User: The target here is a NUDIX hydrolase from Bifidobacterium catulorum, and the binder is a 74-residue minibinder. What is the target, and where does the binder sit on it?
Target sequence: MAKKQTQPTKFASLDTRDLPVVREYSAGGLIFDKDGRVAIIARHSRSGHLEWCLPKGHIEKGETPEQTAVREVHEETGILGEVITSIATIDYWFTGTAQRVHKLVHHYALRMIGGELTVEGDPDHEAEDAIWVDFDDLNDVLSYPNERRIAWLYARKHRK
Starting binder sequence: MEEIKFKRILSENGSITITITKVSDDEEDEDESEYRLEFNASNGISAEIIVTRDEIFDSLESFMDEFEEFIEEQ

The predicted pose of the binder on its target:
């Protein structure tokens, strides 16, 4: 029987375990129309640049991640969707100088069952525009690397 | 031995070390084996994500860009 050596009780490196943890749990995804286009939204960043991203938002008390994805897609794009499948649940950590951030984002593929493209339904008015983009163009248009990765993951599993 | 390190020089006083470590083995499909990507900036800011083997290269590009943006926001 092989013995496993236990790890040291304490690392010699910088210990950030006492930093406060901020949790950002969200859901959203790719909302497809009948022609295979995906709706995306525009926001201005803090630096003032226009950025294109997937609809998503924080999970509210009493919601499942699927319910959040449907709600946030509808609020931010005007499109009523139903969940087809999970694409990925991404969890990752950033450790800054003052806090640690745990990001957890559930991404779904949804199909359009109603609605029409509009940003007027966004209660926070964070979305400034919404457009349909051919799926094959998403990698060129989406501003955030993690969201380009979601499109890539979907393509690997469902479109080859 | 299952650790690979890269170093990137960001600017006059900064660098990022990327460490890739296998954390679980999928005996039926090695592409589903899991790897931890760790990004450590010289100033102590860090990030990590777990991905499958077949996601490593695409994740390095996308997650590096997000990590650099996080550093700039601090």
């Amino acid at each position: 029987m092989a013995k496993k050596q236990t790890q040291p009780t304490k690392f010699a490196s910088l210990d950030t375990r006492d930093l406060p943890v901020v949790r950002e749990y969200s859901a959203g995804g790719l909302i497809f129309d009948k022609d295979g286009r995906v709706a995306i939204i525009a926001r201005h960043s803090r630096s003032g640049h226009l950025e294109w991203c997937l609809p998503k938002g924080h999970i509210e008390k009493g919601e499942t991640p699927e319910q959040t994805a449907v709600r946030e897609v509808h609020e931010e794009t005007g499109i009523l969707g139903e969940v087809i499948t999970s694409i990925a649940t991404i969890d990752y950590w950033f450790t800054g100088t003052a806090q640690r951030v745990h990001k957890l984002v559930h991404h779904y593929a949804l199909r359009m069952i109603g609605g029409e493209l509009t940003v007027e339904g966004d209660p926070d008015h964070e979305a400034e525009d919404a457009i349909w983009v051919d799926f094959d163009d998403l990698n060129d248009v989406l501003s955030y690397p993690n969201e380009r990765r979601i499109a890539w993951l979907y393509a690997r599993k469902h479109r080859k | 031995m299952e650790e690979i390190k890269f170093k990137r020089i960001l600017s006059e006083n900064g660098s990022i070390t990327i460490t890739i470590t296998k954390v679980s083995d999928d005996e039926e499909d090695e592409d589903e084996s899991e790897y931890r990507l760790e990004f450590n900036a010289s100033n102590g800011i860090s990030a990590e994500i777990i991905v499958t083997r077949d996601e490593i290269f695409d994740s390095l590009e996308s997650f590096m860009d997000e990590f650099e943006e996080f550093i700039e926001e601090q």

Reply: NUDIX hydrolases are enzymes that typically cleave nucleoside diphosphates linked to another group; this sequence may be a single domain of one. The site combines a strand region, from the target's Asp91 to Lys103 and rich in aromatics (Tyr92, Trp93, Phe94), with a helix carrying Arg148, Arg149, Trp152, Arg156 and Lys157. It is therefore part greasy, part positively charged. The starting binder lays its strand 4 (Ile45 to Ile49) along the target's strand, with backbone hydrogen bonds from Ser46 to Thr95 and from Glu48 to Trp93. Its helix 1 covers the rest: Asp54 and Glu55 form salt bridges with Arg156 and Arg149, and Phe63, Phe67 and Phe70 pack against Phe94. All poses and effects discussed here are computed, not measured, and real binding may differ.

User: The first design makes I49L on strand 4, plus S62Q and E66S on helix 1. What happens?

Reply: Together they are predicted to weaken binding, so the starting design remains the incumbent. Before the change, Ile49 packs on the target's Tyr92, Ser62 touches Pro145, and Glu66 hydrogen-bonds to Tyr92 and Asn146 while pairing with Lys103. The model doesn't settle on a reliable pose for the variant, so its new contacts can't be read. One plausible factor is that serine at 66 has no charge to offer Lys103.

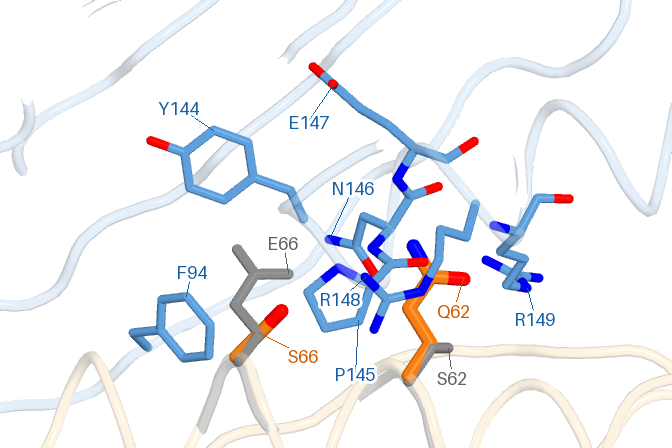
E66S and S62Q laid onto the earlier design's pose near Phe94, Pro145 and Asn146, with old side chains gray, new ones orange and target residues blue. Here and below, any dashes link polar atoms that lie close in one sampled model; the discussion ignores those that don't recur across predictions.

User: Next, still on helix 1, S62G and F63L. Does trimming these two side chains help or hurt?

Reply: The pair is predicted to strengthen binding by a large margin, and it becomes the incumbent. Gly62 only grazes Tyr92, Pro145 and Asn146, and Leu63 keeps Tyr92 but gives up Phe94. The pose shifts, though, and the binder's Glu61 now packs on Pro145 and forms a salt bridge with Arg148. Smaller side chains may let the helix settle differently; the contacts don't show which substitution matters more.

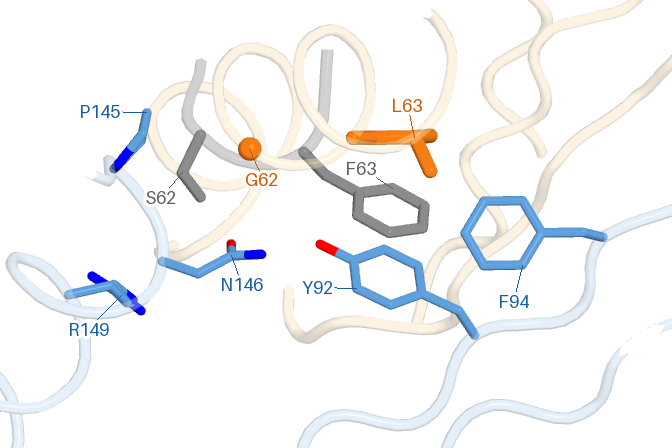
S62G and F63L, drawn with the target's Tyr92, Phe94, Pro145, Asn146 and Arg149.

User: On that incumbent, what about I4T on strand 1, with D54E and D58F on helix 1?

Reply: This design is predicted to strengthen binding, and all three substitutions are carried forward. Residue 4 has no steady target contact before or after. Glu54 keeps the salt bridge with Arg156 and adds one with Lys157, while also packing on Trp152. Asp58 had merely brushed Arg149; Phe58 packs on Arg148, Arg149 and Trp152. A longer acid and an aromatic ring plausibly suit this basic, tryptophan-bearing helix, though their shares can't be separated.

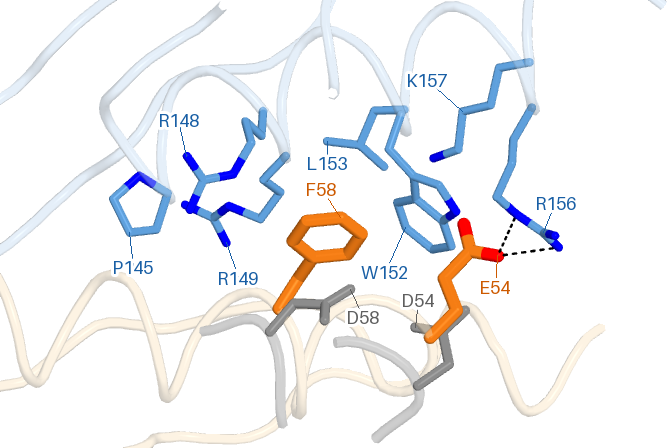
D54E and D58F facing the target's Arg148, Arg149, Trp152, Arg156 and Lys157.

User: Now two aromatic positions on helix 1: F58L and F70Y. Is either ring replaceable?

Reply: Combined, they are predicted to weaken binding, and the incumbent stands. Leu58 still packs on Arg149 and Trp152 but loses Arg148. Tyr70 gains a hydrogen bond to the backbone of Gly96, yet no longer reaches Val101. Elsewhere, Ile45 and Gln74 both let go of Thr97. Leucine's lack of an aromatic face may count against it at 58, but the design doesn't say which substitution costs more.

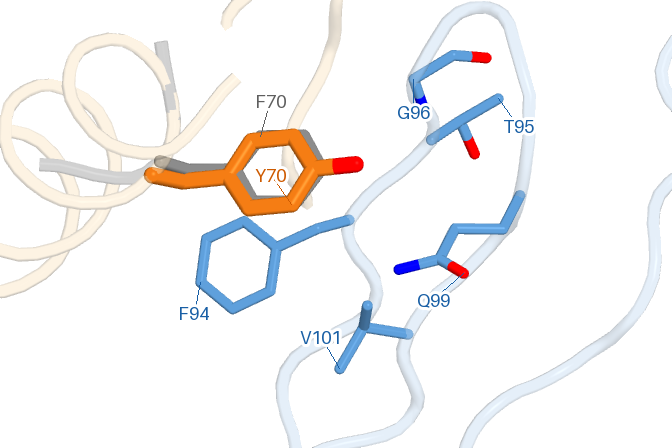
F70Y beside the target's Phe94, Thr95, Gly96, Gln99 and Val101.

User: Then I49D on strand 4 and F70H on helix 1. Could an acid at 49 exploit the nearby arginine?

Reply: It does form a salt bridge with Arg149, but the design as a whole is predicted to weaken binding and is not kept. Asp49 also retains its packing on Tyr92. His70, smaller and more polar than phenylalanine, keeps Phe94 but drops Thr95, Gly96 and Val101. The pose shifts, and Glu32 and Glu54 both lose their salt bridges with Lys157. Those losses may outweigh the new charge pair.

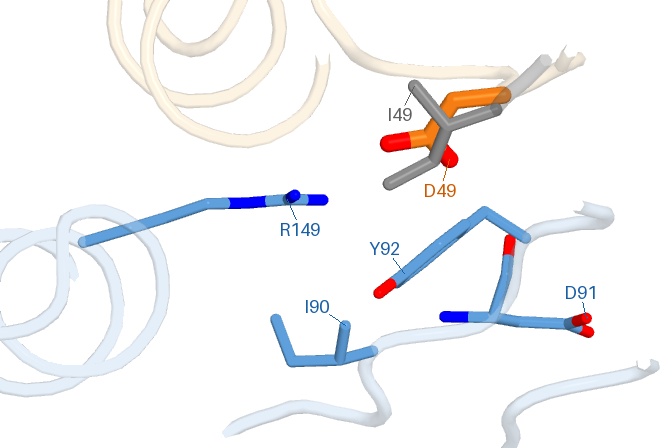
I49D near the target's Ile90, Asp91, Tyr92 and Arg149.

User: What do E32W in a loop, and E54D and E61I on helix 1, do to the incumbent?

Reply: The trio is predicted to weaken binding, so the incumbent is unchanged. Trp32 packs on Arg156 and Lys157 but gives up the salt bridge with Lys157. Asp54 keeps Arg156 and loses its own link to Lys157. Ile61 still packs on Pro145, without the salt bridge to Arg148. Each change removes a charge pair with a basic target residue, which likely explains at least part of the drop.

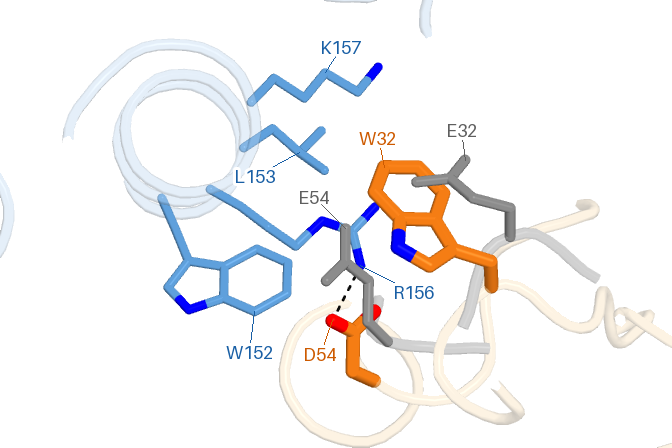
E54D and E32W around the target's Trp152, Leu153, Arg156 and Lys157.

User: And G62R with E72Q, both on helix 1?

Reply: This design is predicted to weaken binding by a large margin, and it is dropped. Arg62 packs on Asn146, but Glu32 loses its salt bridge with Lys157, Glu55 its packing on Leu153, and Ser59 its hydrogen bond to Arg149. Residue 72 has no steady target contact either way. A bulky side chain at 62 may crowd the interface, although the pair was not split to prove it.

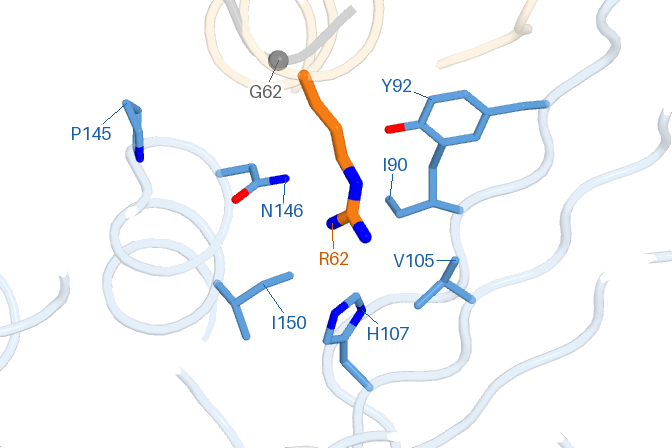
G62R with the target's Tyr92, Pro145, Asn146 and Ile150 among the residues drawn.

User: The site is aromatic, so how about more aromatics: E48W and I49Y on strand 4, and E73W on helix 1?

Reply: They are predicted to weaken binding greatly, and the incumbent holds. Trp48 keeps the backbone pairing and the packing on Trp93, Tyr49 adds Phe94 to its contact with Tyr92, and residue 73 touches nothing steadily. Meanwhile Glu54 loses Lys157 and Glu61 loses Arg148. The missing salt bridges may contribute, but the contacts don't fully account for so large a fall.

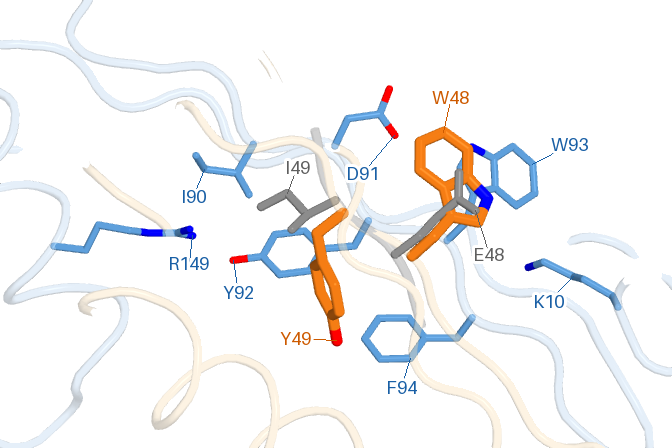
I49Y and E48W against the target's Tyr92, Trp93 and Phe94.

User: Going the other way, I49S on strand 4 with F57G on helix 1. What is the effect?

Reply: The pair is predicted to strengthen binding, and it becomes the incumbent. Ser49 still packs on Tyr92 and adds a hydrogen bond to the backbone of Asp91, something isoleucine's side chain cannot do. Leu63 and Phe67 also pack on Phe94 now. Residue 57 makes no steady target contact before or after, so what F57G contributes is unclear.

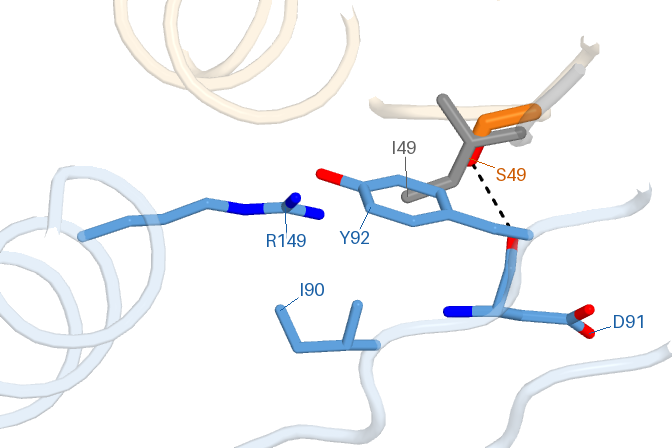
I49S near the target's Ile90, Asp91, Tyr92 and Arg149.

User: From there, S46A on strand 4 and E55R on helix 1?

Reply: Together they are predicted to weaken binding, and neither is kept. Ala46 preserves the backbone hydrogen bonds with Thr95. Arg55 still packs on Leu153, but its salt bridge with Arg149 is gone and it sits close to Lys157, a like charge. The pose shifts: Phe58 reaches Ile90 and Ile150, while Asp31 and Glu32 lose their salt bridges and Glu54 leaves Trp152. Putting a positive charge beside this basic helix is the likeliest problem.

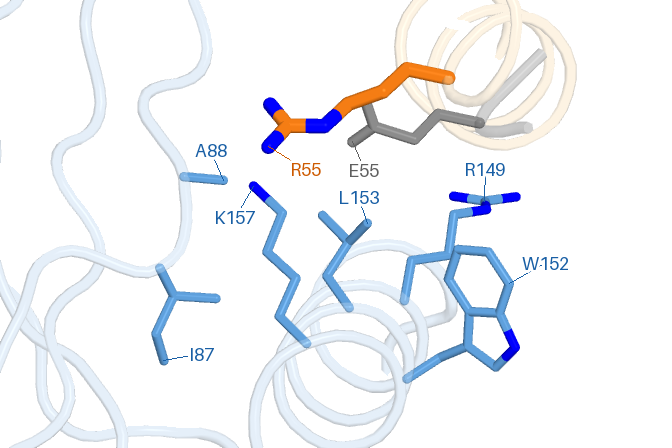
E55R facing the target's Arg149, Trp152, Leu153 and Lys157, among others.

User: What about E30D in a loop, E48H on strand 4 and E72A on helix 1?

Reply: This design is predicted to leave binding about the same, so the incumbent stays. His48 keeps the backbone hydrogen bonds with Trp93 and packs on that residue's side of the site as well. Residues 30 and 72 have no steady target contact in either version. The strand pairing runs through the backbone, which may be why the side chain at 48 can change here.

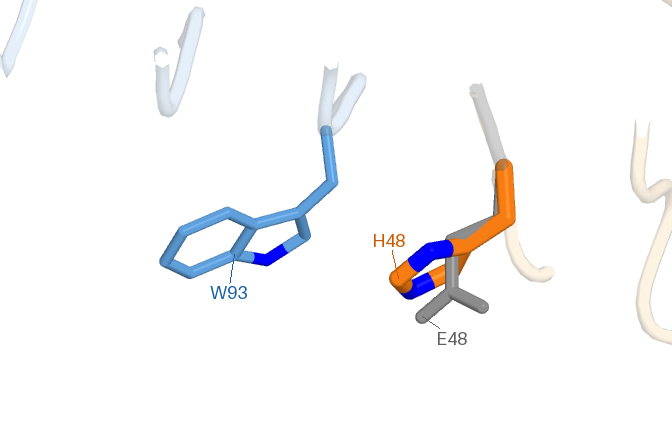
E48H beside the target's Trp93.

User: Now three on helix 1: E54D, F58D and G62Y?

Reply: They are predicted to weaken binding by a wide margin, and the incumbent remains. Asp54 has no steady contact, where Glu54 had held Trp152, Arg156 and Lys157. Asp58 packs only on Trp152, and Tyr62 packs on Ile90, Tyr92 and Asn146. Asp31 and Glu32 lose their salt bridges, and Glu55 loses Leu153. Tyr62's new contacts evidently don't compensate; losing the aromatic ring at 58 may be part of the cost.

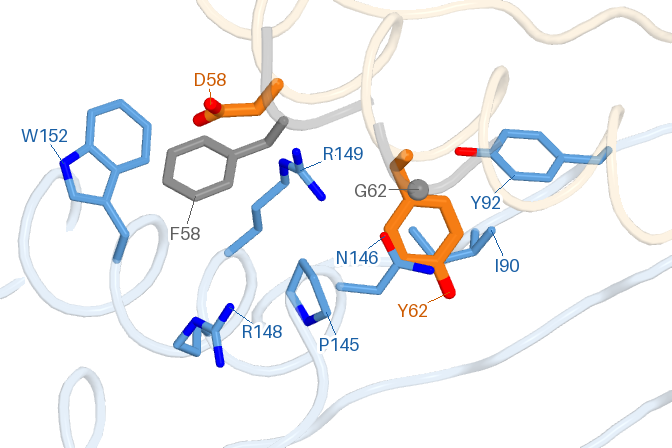
F58D and G62Y with the target's Tyr92, Asn146, Arg148, Arg149 and Trp152 among those drawn.

User: And S49I on strand 4, with F58D and G62T on helix 1?

Reply: Again the design is predicted to weaken binding greatly, and it is not carried forward. Ile49 keeps Tyr92 but loses the hydrogen bond to Asp91's backbone. Asp58 has no steady contact at all, and Thr62 packs on Asn146. Phe70 gains Val101, but Asp31, Glu32 and Glu54 lose salt bridges with Arg156 or Lys157. An acid at 58 cannot replace phenylalanine's broad packing, a likely factor among several.

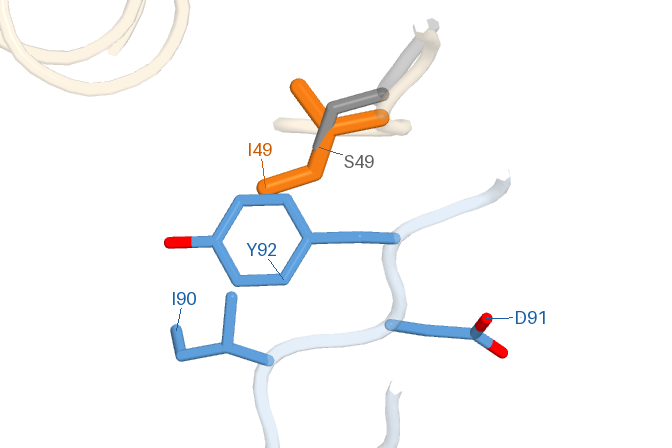
S49I near the target's Ile90, Asp91 and Tyr92.

User: What if two helix 1 acids go: E61K and E66Y?

Reply: Their combination is predicted to weaken binding, leaving the incumbent in place. Lys61 only grazes Pro145 and loses the salt bridge with Arg148. Tyr66 keeps packing on Tyr92, Phe94 and Lys103, but not the salt bridge with Lys103. Both substitutions remove a negative charge that faces a basic target residue, which probably hurts.

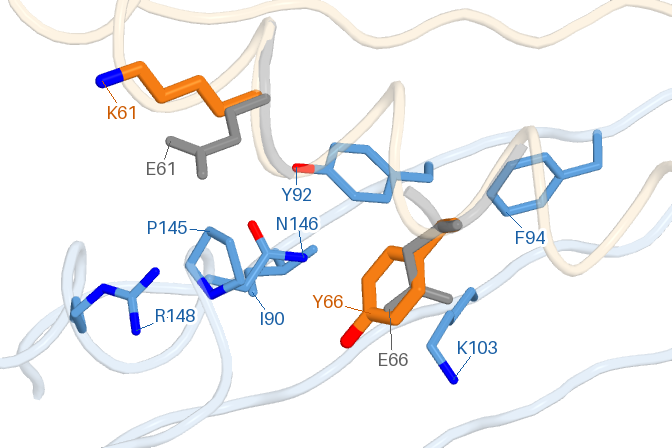
E66Y and E61K around the target's Tyr92, Phe94, Lys103, Pro145 and Arg148.

User: Away from the interface, E3K on strand 1 and I18V on strand 2?

Reply: Binding is predicted to stay about the same, and the incumbent is kept. Neither position has a steady target contact before or after, which fits the lack of effect.

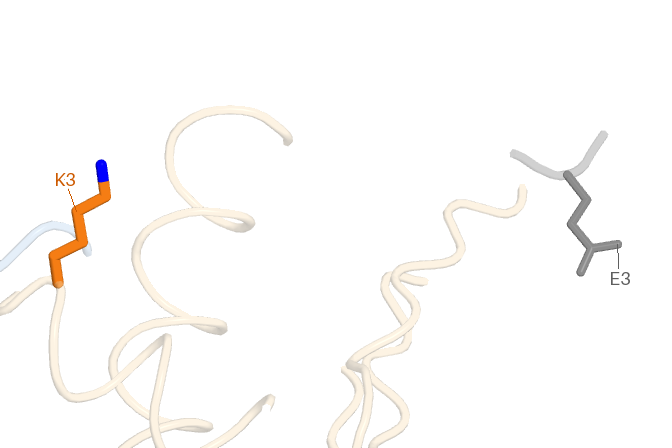
E3K, with the old binder laid onto the new pose and no target residue close enough to draw.

User: Last, D25E in a loop, with E48H again on strand 4?

Reply: This, too, is predicted to leave binding essentially unchanged, and the incumbent stands. Residue 25 has no steady target contact. His48 once more keeps the backbone pairing and packs on Trp93, a gain that doesn't translate into a better prediction.

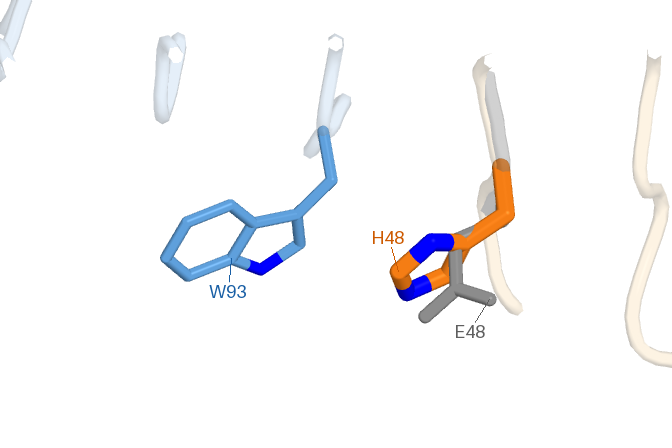
E48H against the target's Trp93.

User: Which design ends up best, and what does this target want from a binder?

Reply: The best is the incumbent carrying I4T, I49S, D54E, F57G, D58F, S62G and F63L, predicted to bind far more strongly than the start.
Final binder sequence: MEETKFKRILSENGSITITITKVSDDEEDEDESEYRLEFNASNGISAESIVTREEIGFSLEGLMDEFEEFIEEQ

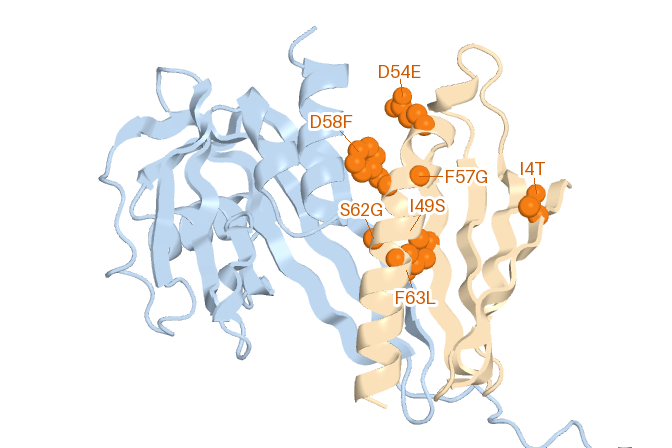
The whole final complex, target pale blue and binder pale orange, with the side chains that differ from the start as orange spheres.

User: Position by position, what should a designer take from this?

Reply: The predictions favor a binder that meets the basic helix with acids. Glu54, Glu55, Glu61 and loop residues Asp31 and Glu32 pair with its arginines and Lys157, and Glu66 pairs with Lys103 on the strand side. Designs that replaced the acid at 32, 55, 61 or 66, or shortened Glu54, were all predicted to be weaker, though always with other substitutions present.

Position 58 favors phenylalanine, which packs on Arg148, Arg149 and Trp152; designs with leucine or aspartate there did worse. Phe70 and Phe67 cover Phe94, and tyrosine or histidine at 70 appeared only in weaker designs. At 62, glycine is the safest choice: designs with glutamine, arginine, tyrosine or threonine all lost ground, even when the new side chain found contacts.

On strand 4, the backbone pairing with Trp93 and Thr95 should be preserved. Serine suits 49, where it can bond to Asp91's backbone, while leucine, aspartate, tyrosine and a return to isoleucine all came in weaker designs. Position 48 tolerates histidine, but tryptophan appeared in a much weaker one.

What to avoid, then, is positive charge facing the basic helix, bulk at 62, and trading salt bridges for extra packing. Because substitutions were tested in groups, these are leanings of the predictions rather than isolated effects.